Q: A tryptophan on a strand marks this site, along with a helical stretch rich in glutamate. The target is a HicB-like antitoxin domain protein from TACK group archaea, and the binder is an antibody Fv.

Target: MALRVGVIMHRDGDWYVAIDPITGVASQGKSIDEALRNFQEAFELWFENAESWERERAVKGEPVATMVVEIKI

Starting binder: VH: EVQLVESGGGLIQPGGSLRLSCAASGLFLRLQYMHWVRQAPGKGLEWVSVLRNDGRTYYADSVKGRFTISRNNSKNTLYLQMNSLRAEDTAIYYCARQYSRGRLSWGQGTLVTVSS VL: DIQMTQSPSSVSASVGDRVTITCRASQGISNFLAWYQQKPGKAPQLLIYAASTLESGVPPRFSGSGSGTDFTLTITSLQPEDFASYYCQQGYRGPPLTFGGGTKVEIK

Co-folded model of the target and the binder:
């Protein structure tokens, strides 16, 4: 069974950074695809080293959507 | 292209202190699991320490209380502060980045010699 | 801590020979086993991870097998550039990472 993870993507200079806000796992790449591949690898690393309560928190989360909203300031 | 470059090695007397640096390019160190691994001349590889992206640190028993791993995110540089050095700490020290399944990619190393 | 027992400690072989190196973990590590090659004066280089997956750019004469506690690195046709030291390393469920004692492969 595969775990579904919600990912926020943003730019940091010339880098794309992918973040899971539930676990705090993040990674980077020079393209969106590279950042997502690196994120998957980083999440696996985190999951391999996580304590039971951390794994349980990640498994219970169910991603619904990631969205960009405009705020007028 | 990811590169890890260690520096700060040299000759030091027993009881002395030394700080090693590992400058990283092509990645944000703050997102990584970073290790120090050492190799005494003519000997095998020995794990020394890890700093995880969340700030947790772990040390080999042989160095606990004497060595401190840390990083400076703005300089994208990993450090190993070594205090109370002993002859048995003589080694090439490698900076390494961990990937999933426990595998490592390595810098080129910096030599530390502890000798009277 | 998980202890890695690697054998043999050294092997002397001719070009074209098949070389087999083994690692045994003191407890189950699933497939969380990597193999490294280290040439004199150089840093270790990853050959195989997840017990049997070749790292990109590694010649197909290298292969890895095993799961759980017993693991094998095989070089099916030894080449002059393969003389080096080889290390296994486990990375199962956090620190410490531990290494086998190494195998020095010498070409006659």
């Amino acid at each position: 069974m595969a775990l579904r993870v919600g990912v926020i993507m943003h730019r940091d200079g010339d880098w794309y950074v992918a973040i899971d806000p539930i676990t705090g796992v993040a990674s980077q790449g020079k393209s969106i695809d590279e950042a997502l591949r690196n994120f998957q690898e980083a999440f696996e690393l985190w999951f391999e080293n996580a304590e039971s309560w951390e794994r349980e928190r990640a498994v219970k989360g169910e991603p619904v959507a990631t969205m960009v909203v405009e705020i007028k300031i | 292209e990811v590169q890890l470059v260690e520096s700060g090695g040299g000759l030091i007397q027993p009881g002395g202190s030394l700080r090693l640096s590992c400058a990283a390019s092509g990645l944000f160190l703050r997102l990584q699991y970073m290790h120090w691994v050492r190799q005494a001349p003519g000997k095998g590889l020995e794990w020394v320490s890890v700093l995880r992206n969340d700030g947790r640190t772990y040390y080999a028993d042989s160095v606990k209380g004497r060595f401190t791993i840390s990083r400076n995110n703005s300089k994208n540089t990993l450090y190993l502060q070594m205090n109370s050095l002993r002859a048995e700490d003589t080694a090439i020290y490698y900076c390494a980045r961990q990937y999933s399944r426990g595998r490592l990619s390595w810098g080129q190393g910096t030599l530390v010699t502890v000798s009277s | 801590d998980i202890q890695m027992t690697q054998s043999p400690s050294s092997v002397s072989a001719s070009v074209g020979d098949r070389v087999t190196i083994t690692c045994r973990a003191s407890q189950g590590i699933s497939n969380f086993l990597a193999w490294y090659q280290q040439k004199p004066g150089k840093a270790p280089q990853l050959l195989i991870y997840a017990a049997s997956t070749l790292e990109s750019g590694v010649p197909p004469r290298f292969s890895g097998s095993g799961s759980g506690t017993d693991f094998t690195l095989t070089i099916t046709s030894l080449q002059p550039e393969d003389f080096a030291s080889y290390y296994c390393q486990q990375g199962y469920r956090g620190p410490p990472l531990t290494f086998g004692g190494g195998t020095k492969v010498e070409i006659k």

How are its mutants judged?

A: Structures and outcomes are computed, not measured, with each effect drawn from comparing predicted interfaces. Each mutant is built on and compared with the current lead, initially the starting binder. Binder residues carry VH or VL and are numbered sequentially along each chain; unprefixed residues are the target's.

Q: Suppose VH F28S and VH Q98D are introduced. What happens to binding?

A: It is predicted to weaken greatly. VH F28 lies against D12, W15, V17 and Q28, and VH Q98 against L45. The mutant has no reliable placement, but serine presumably loses packing, while aspartate brings negative charge toward an acidic helix.

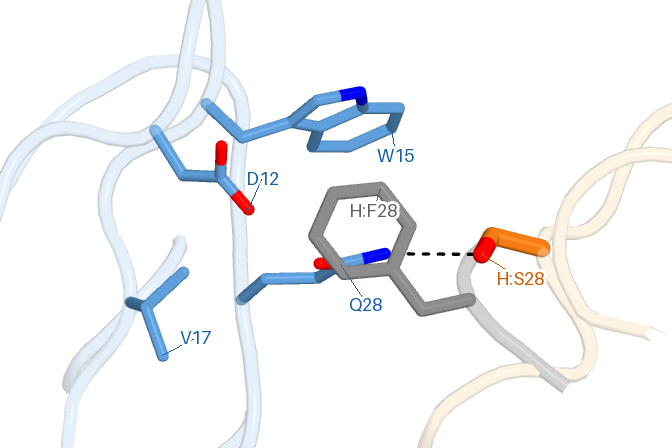
VH F28S is shown with D12, W15, V17 and Q28, the old side chain gray, the new one orange and target residues blue. Here and below, any dashes link polar atoms that lie close in one sampled model; the discussion ignores those that don't recur across predictions.

Q: Do VL F32R and VL G94N compromise recognition of the target?

A: Yes, predicted recognition suffers. VL F32 rests on E48, and VL G94 makes a backbone hydrogen bond with N49. The mutant's position is uncertain, so whether arginine reaches the glutamate is unknown.

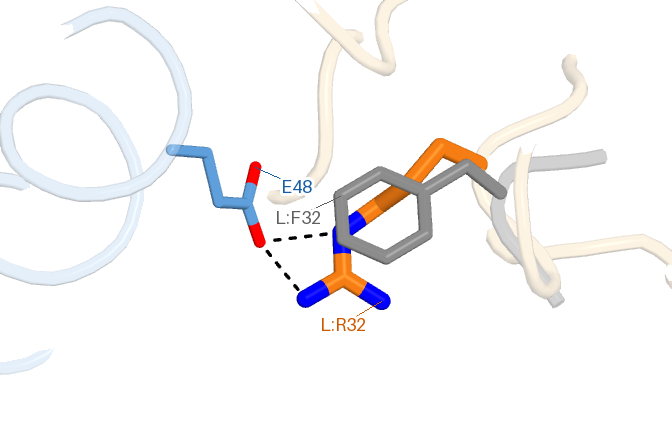
VL F32R is shown beside E48.

Q: Which way do VH R101G and VL G94S shift affinity?

A: Downward, as modelled. VH R101 holds E48 through a salt bridge and a backbone hydrogen bond. Glycine cannot supply that charge, and VL S94 might disturb the bond to N49, though no dependable structure shows this.

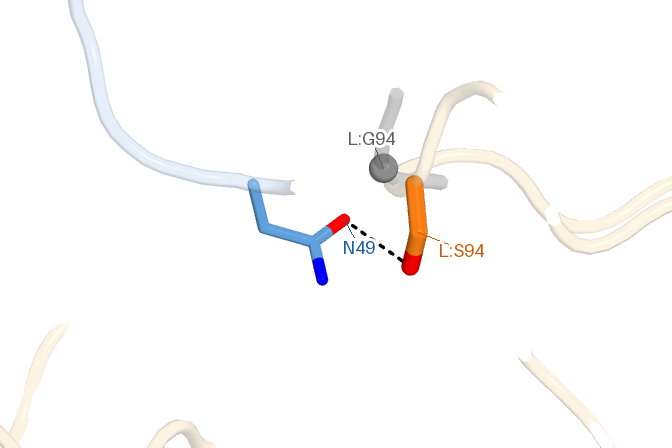
VL G94S appears with N49.

Q: Suppose VH S100G and VL P95K go in. How does binding respond?

A: It is expected to weaken. VH S100 nestles against E41, E44 and L45, with a backbone hydrogen bond to E41, while VL P95 grazes N49. The new contacts are unresolved, but adding glycine and removing proline could loosen both loops.

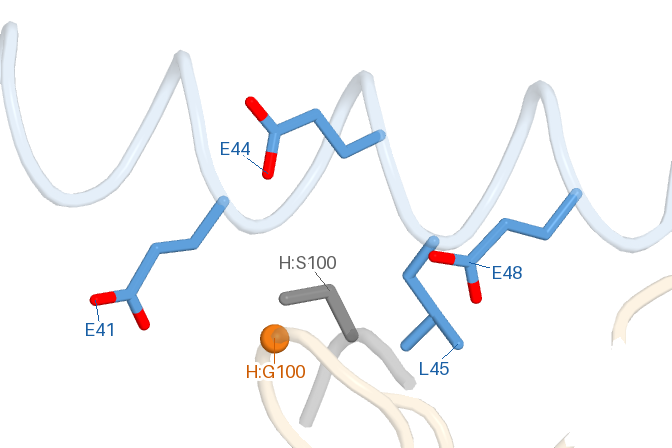
VH S100G is drawn with E41, E44, L45 and E48.

Q: Do VH R52L and VL R93Y impair recognition?

A: Yes, in the prediction. VL R93Y removes a positive charge near R55, but leucine cannot reproduce the hydrogen bond from VH R52 to N49. Without a trustworthy placement, the cause stays open.

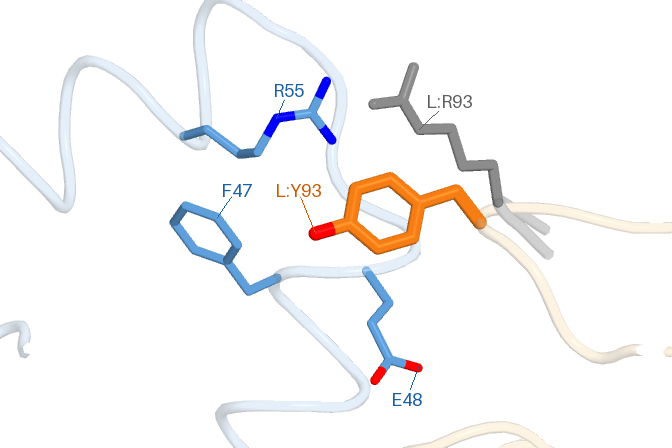
VL R93Y appears with F47, E48 and R55.

Q: Predict how VH F28K and VH Q98R shift affinity.

A: Downward; predicted affinity drops. Long, charged side chains replace those lying against W15 and L45, and no convincing complex emerges. Those greasy spots may suit charge poorly, even on an acidic target.

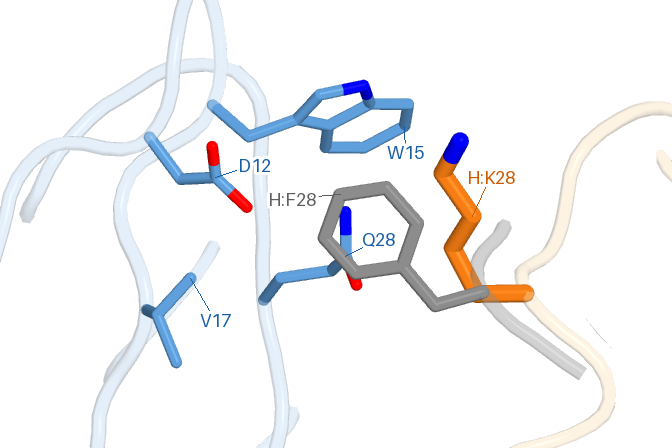
VH F28K is shown with D12, W15, V17 and Q28.

Q: Suppose VH Q98R comes with VH R56S instead. What happens?

A: Modelled binding weakens, and the docking is uncertain. Serine cannot keep the salt bridges from VH R56 to E51 and E54, and VH R98 may fit poorly beside L45.

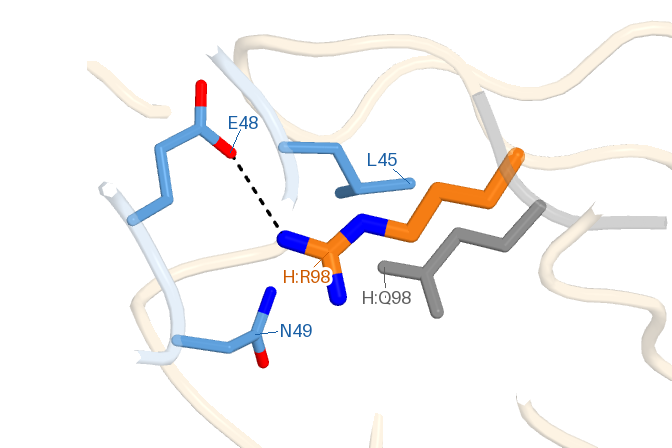
VH Q98R is drawn with L45, E48 and N49.

Q: Do VH F28L and VH L31F compromise recognition?

A: No, predicted recognition improves, and this mutant becomes the current lead. VH L28 gives up D12 and V17 but keeps W15 and Q28, including the backbone hydrogen bond to Q28. VH F31 takes over V17 while retaining leucine's contacts with A26 and S27. Elsewhere, VH Q32 gains a hydrogen bond to Q28, and VH R52 stops packing against N49. Moving the ring along CDR-H1 may cover the strands better.

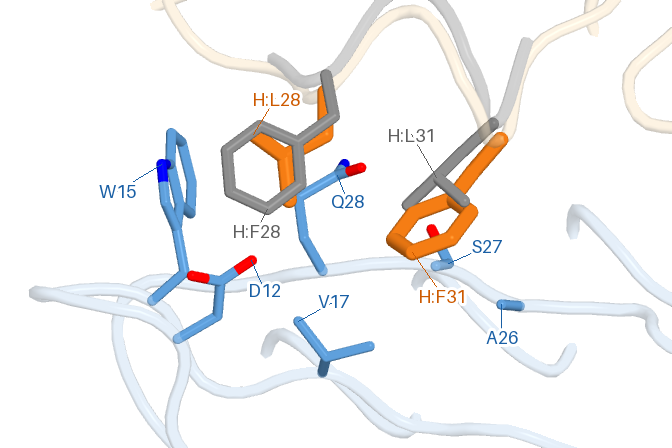
VH F28L and VH L31F appear with D12, W15, V17, A26, S27 and Q28.

Q: In which direction do VH F31W and VH S100E move affinity?

A: Sharply downward, by prediction, with no credible bound arrangement. Tryptophan may be too large for the patch at V17, A26 and S27, and glutamate may be repelled by E41 and E44.

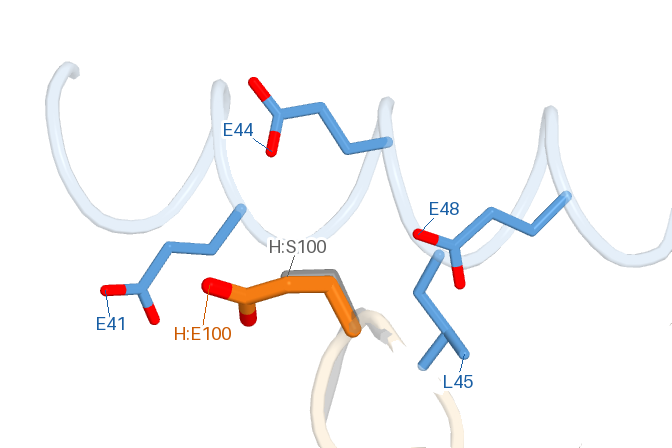
VH S100E is shown with E41, E44, L45 and E48.

Q: Suppose VH R56N and VL S30R are introduced. What becomes of binding?

A: It is predicted to weaken greatly. VH R56N reduces a salt bridge with E54 to a glancing touch, and VL position 30 makes no lasting contact either way. CDR-H2 gains bonds elsewhere: VH R52 to E54, VH N53 to the A42 backbone and VH D54 to W46. But VH L28 loses W15 and its backbone bond to Q28, and VH R30 loses its salt bridge to D12. The binder seems to shift at the expense of its hold on the strands.

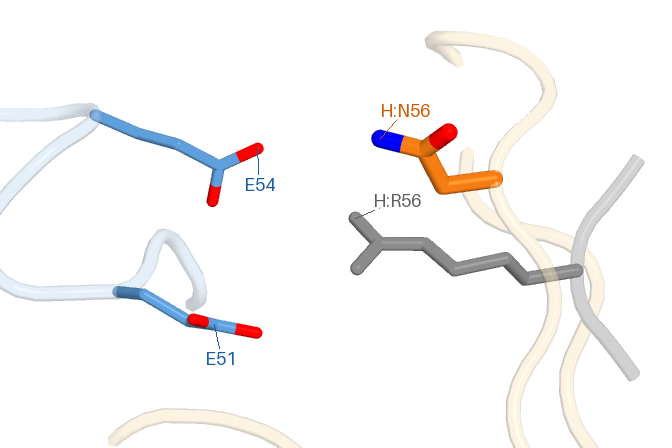
VH R56N appears with E51 and E54.

Q: Do VH R56T and VH S100Y hinder recognition?

A: Yes, modelled recognition declines. VH T56 lets go of E54. VH Y100 still meets E41 and E44 but loses L45 and the backbone bond to E41, suggesting that the ring is too bulky to sit close. VH R52 regains its packing against N49.

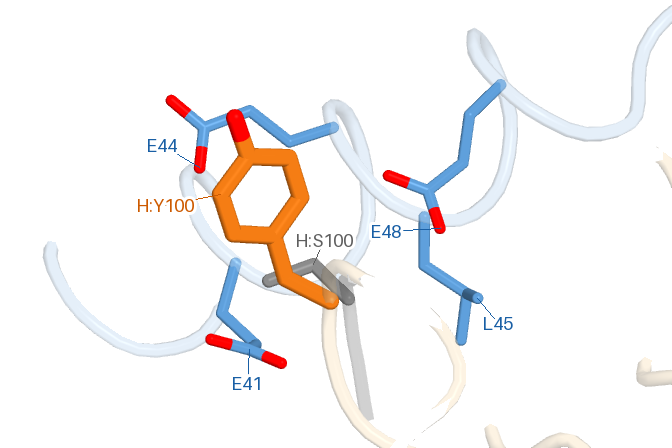
VH S100Y is drawn with E41, E44, L45 and E48.

Q: Predict which way VH R52V and VH S100A shift affinity.

A: Neither way; computed affinity is about the same, so the current lead stays. VH A100 keeps serine's contacts, suggesting that the hydroxyl is dispensable. VH V52 drops the hydrogen bond to N49, and VH R56 loses its salt bridge to E54, with no evident net cost.

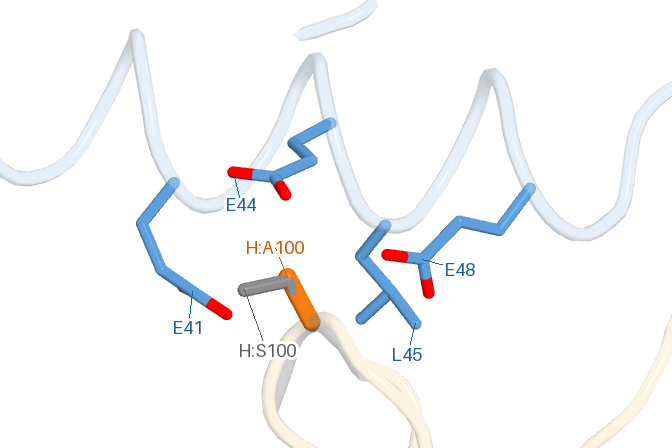
VH S100A is shown with E41, E44, L45 and E48.

Q: Suppose the binder takes VH Y33L and VH N53G. What follows for binding?

A: It is expected to weaken. VH Y33 spans L45 and N49, whereas leucine reaches only L45. VH N53G removes a faint touch on G24 and V25. Thinner coverage or a floppier loop could be responsible.

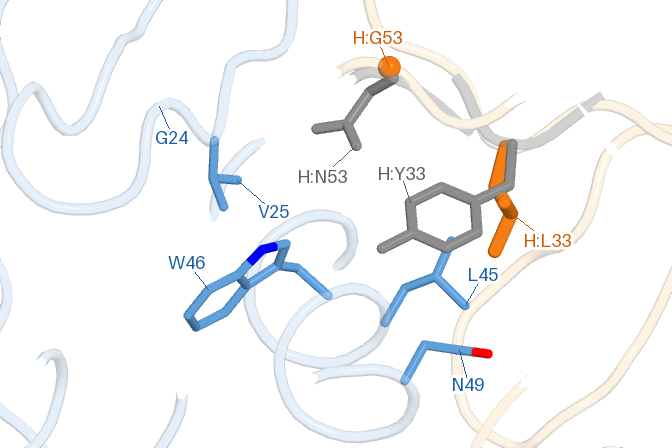
VH Y33L and VH N53G appear with G24, V25, L45, W46 and N49.

Q: Do VH R97K and VH S100N compromise recognition?

A: No, recognition is predicted to improve, making this the current lead. VH N100 keeps serine's packing and backbone bond and adds a hydrogen bond to E44. VH K97 only brushes E41, where arginine forms a salt bridge. The neutral amide plausibly suits this acidic helix, although its effect is not isolated.

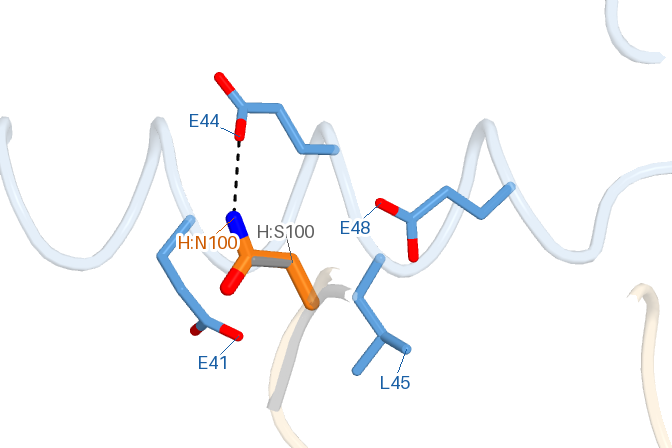
VH S100N is drawn with E41, E44, L45 and E48.

Q: Which way does affinity move with VH F31L and VH N100S?

A: Downward, as predicted. Both restore starting residues: VH L31 loses V17, and VH S100 loses the hydrogen bond to E44, while VH R52 again lies against N49. This suggests that at least one of the lost contacts matters.

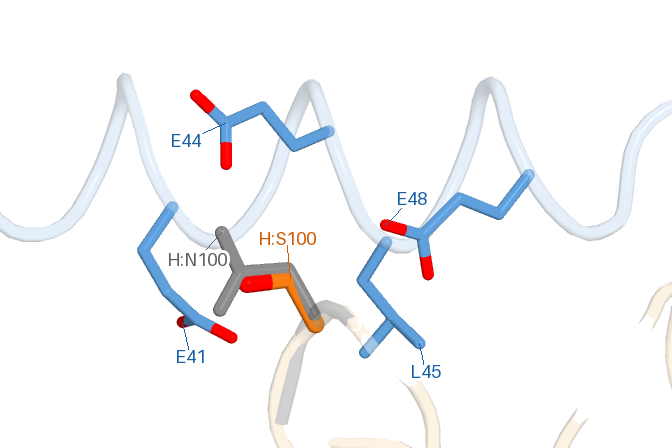
VH N100S appears with E41, E44, L45 and E48.

Q: Suppose VH F31Y and VH Y99T are introduced. How does binding fare?

A: Predicted binding falls steeply. VH Y31 keeps phenylalanine's contacts, but VH T99 merely skims E41 and L45, where tyrosine presses against E41. VH R103 gains a salt bridge to E41, yet VH N100 loses its backbone bond there, and VH R30 loses its bridge to D12. CDR-H3 may sit differently without its ring, though the added hydroxyl on VH Y31 could also contribute.

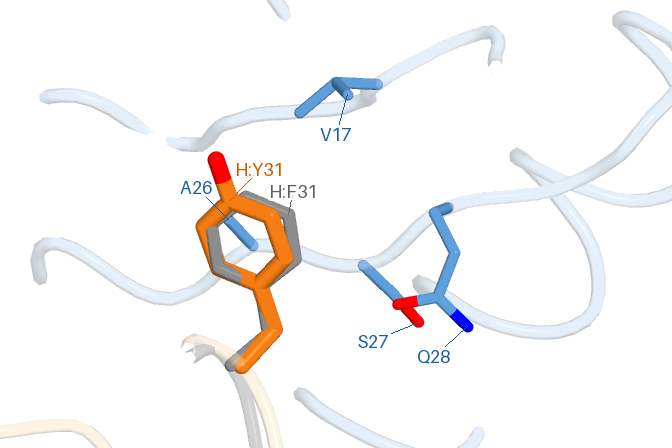
VH F31Y is shown with V17, A26, S27 and Q28.

Q: Which design comes out best overall?

A: The one carrying VH F28L, VH L31F, VH R97K and VH S100N. It is predicted to bind far better than the start, with moderate confidence in its interface.

Final binder: VH: EVQLVESGGGLIQPGGSLRLSCAASGLLLRFQYMHWVRQAPGKGLEWVSVLRNDGRTYYADSVKGRFTISRNNSKNTLYLQMNSLRAEDTAIYYCAKQYNRGRLSWGQGTLVTVSS VL: DIQMTQSPSSVSASVGDRVTITCRASQGISNFLAWYQQKPGKAPQLLIYAASTLESGVPPRFSGSGSGTDFTLTITSLQPEDFASYYCQQGYRGPPLTFGGGTKVEIK

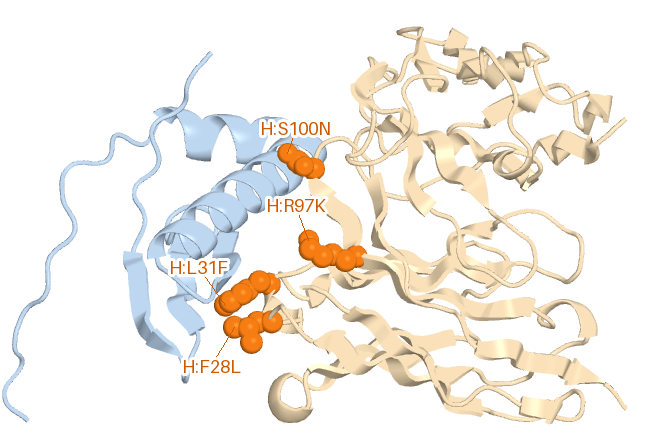
The final complex shows the target in pale blue and the binder in pale orange, with side chains that differ from the start as orange spheres.

Q: What does this target want from a binder?

A: On the strands, the predictions favor hydrophobic coverage, with VH L28 against W15 and VH F31 across V17, A26 and S27. Alongside, VH R30 pairs with D12 and VH Q32 bonds to Q28.

On the helix, they favor a compact, neutral residue at VH position 100 that preserves the backbone bond to E41, with asparagine also bonding to E44. VH Y33, VH Y99 and VL F32 supply aromatic packing, and VH Q98 covers L45. VH R101 and VL G94 make backbone bonds with E48 and N49, respectively. VH R56 seems worth keeping, although its salt bridge alone does not explain why.

Because the substitutions come in pairs, individual preferences remain inferences. The predictions lean against charge at VH positions 28 and 98, rings larger than phenylalanine at VH position 31, and smaller side chains at VH positions 33 and 99. At VH position 100, they disfavor glycine, bulk and negative charge.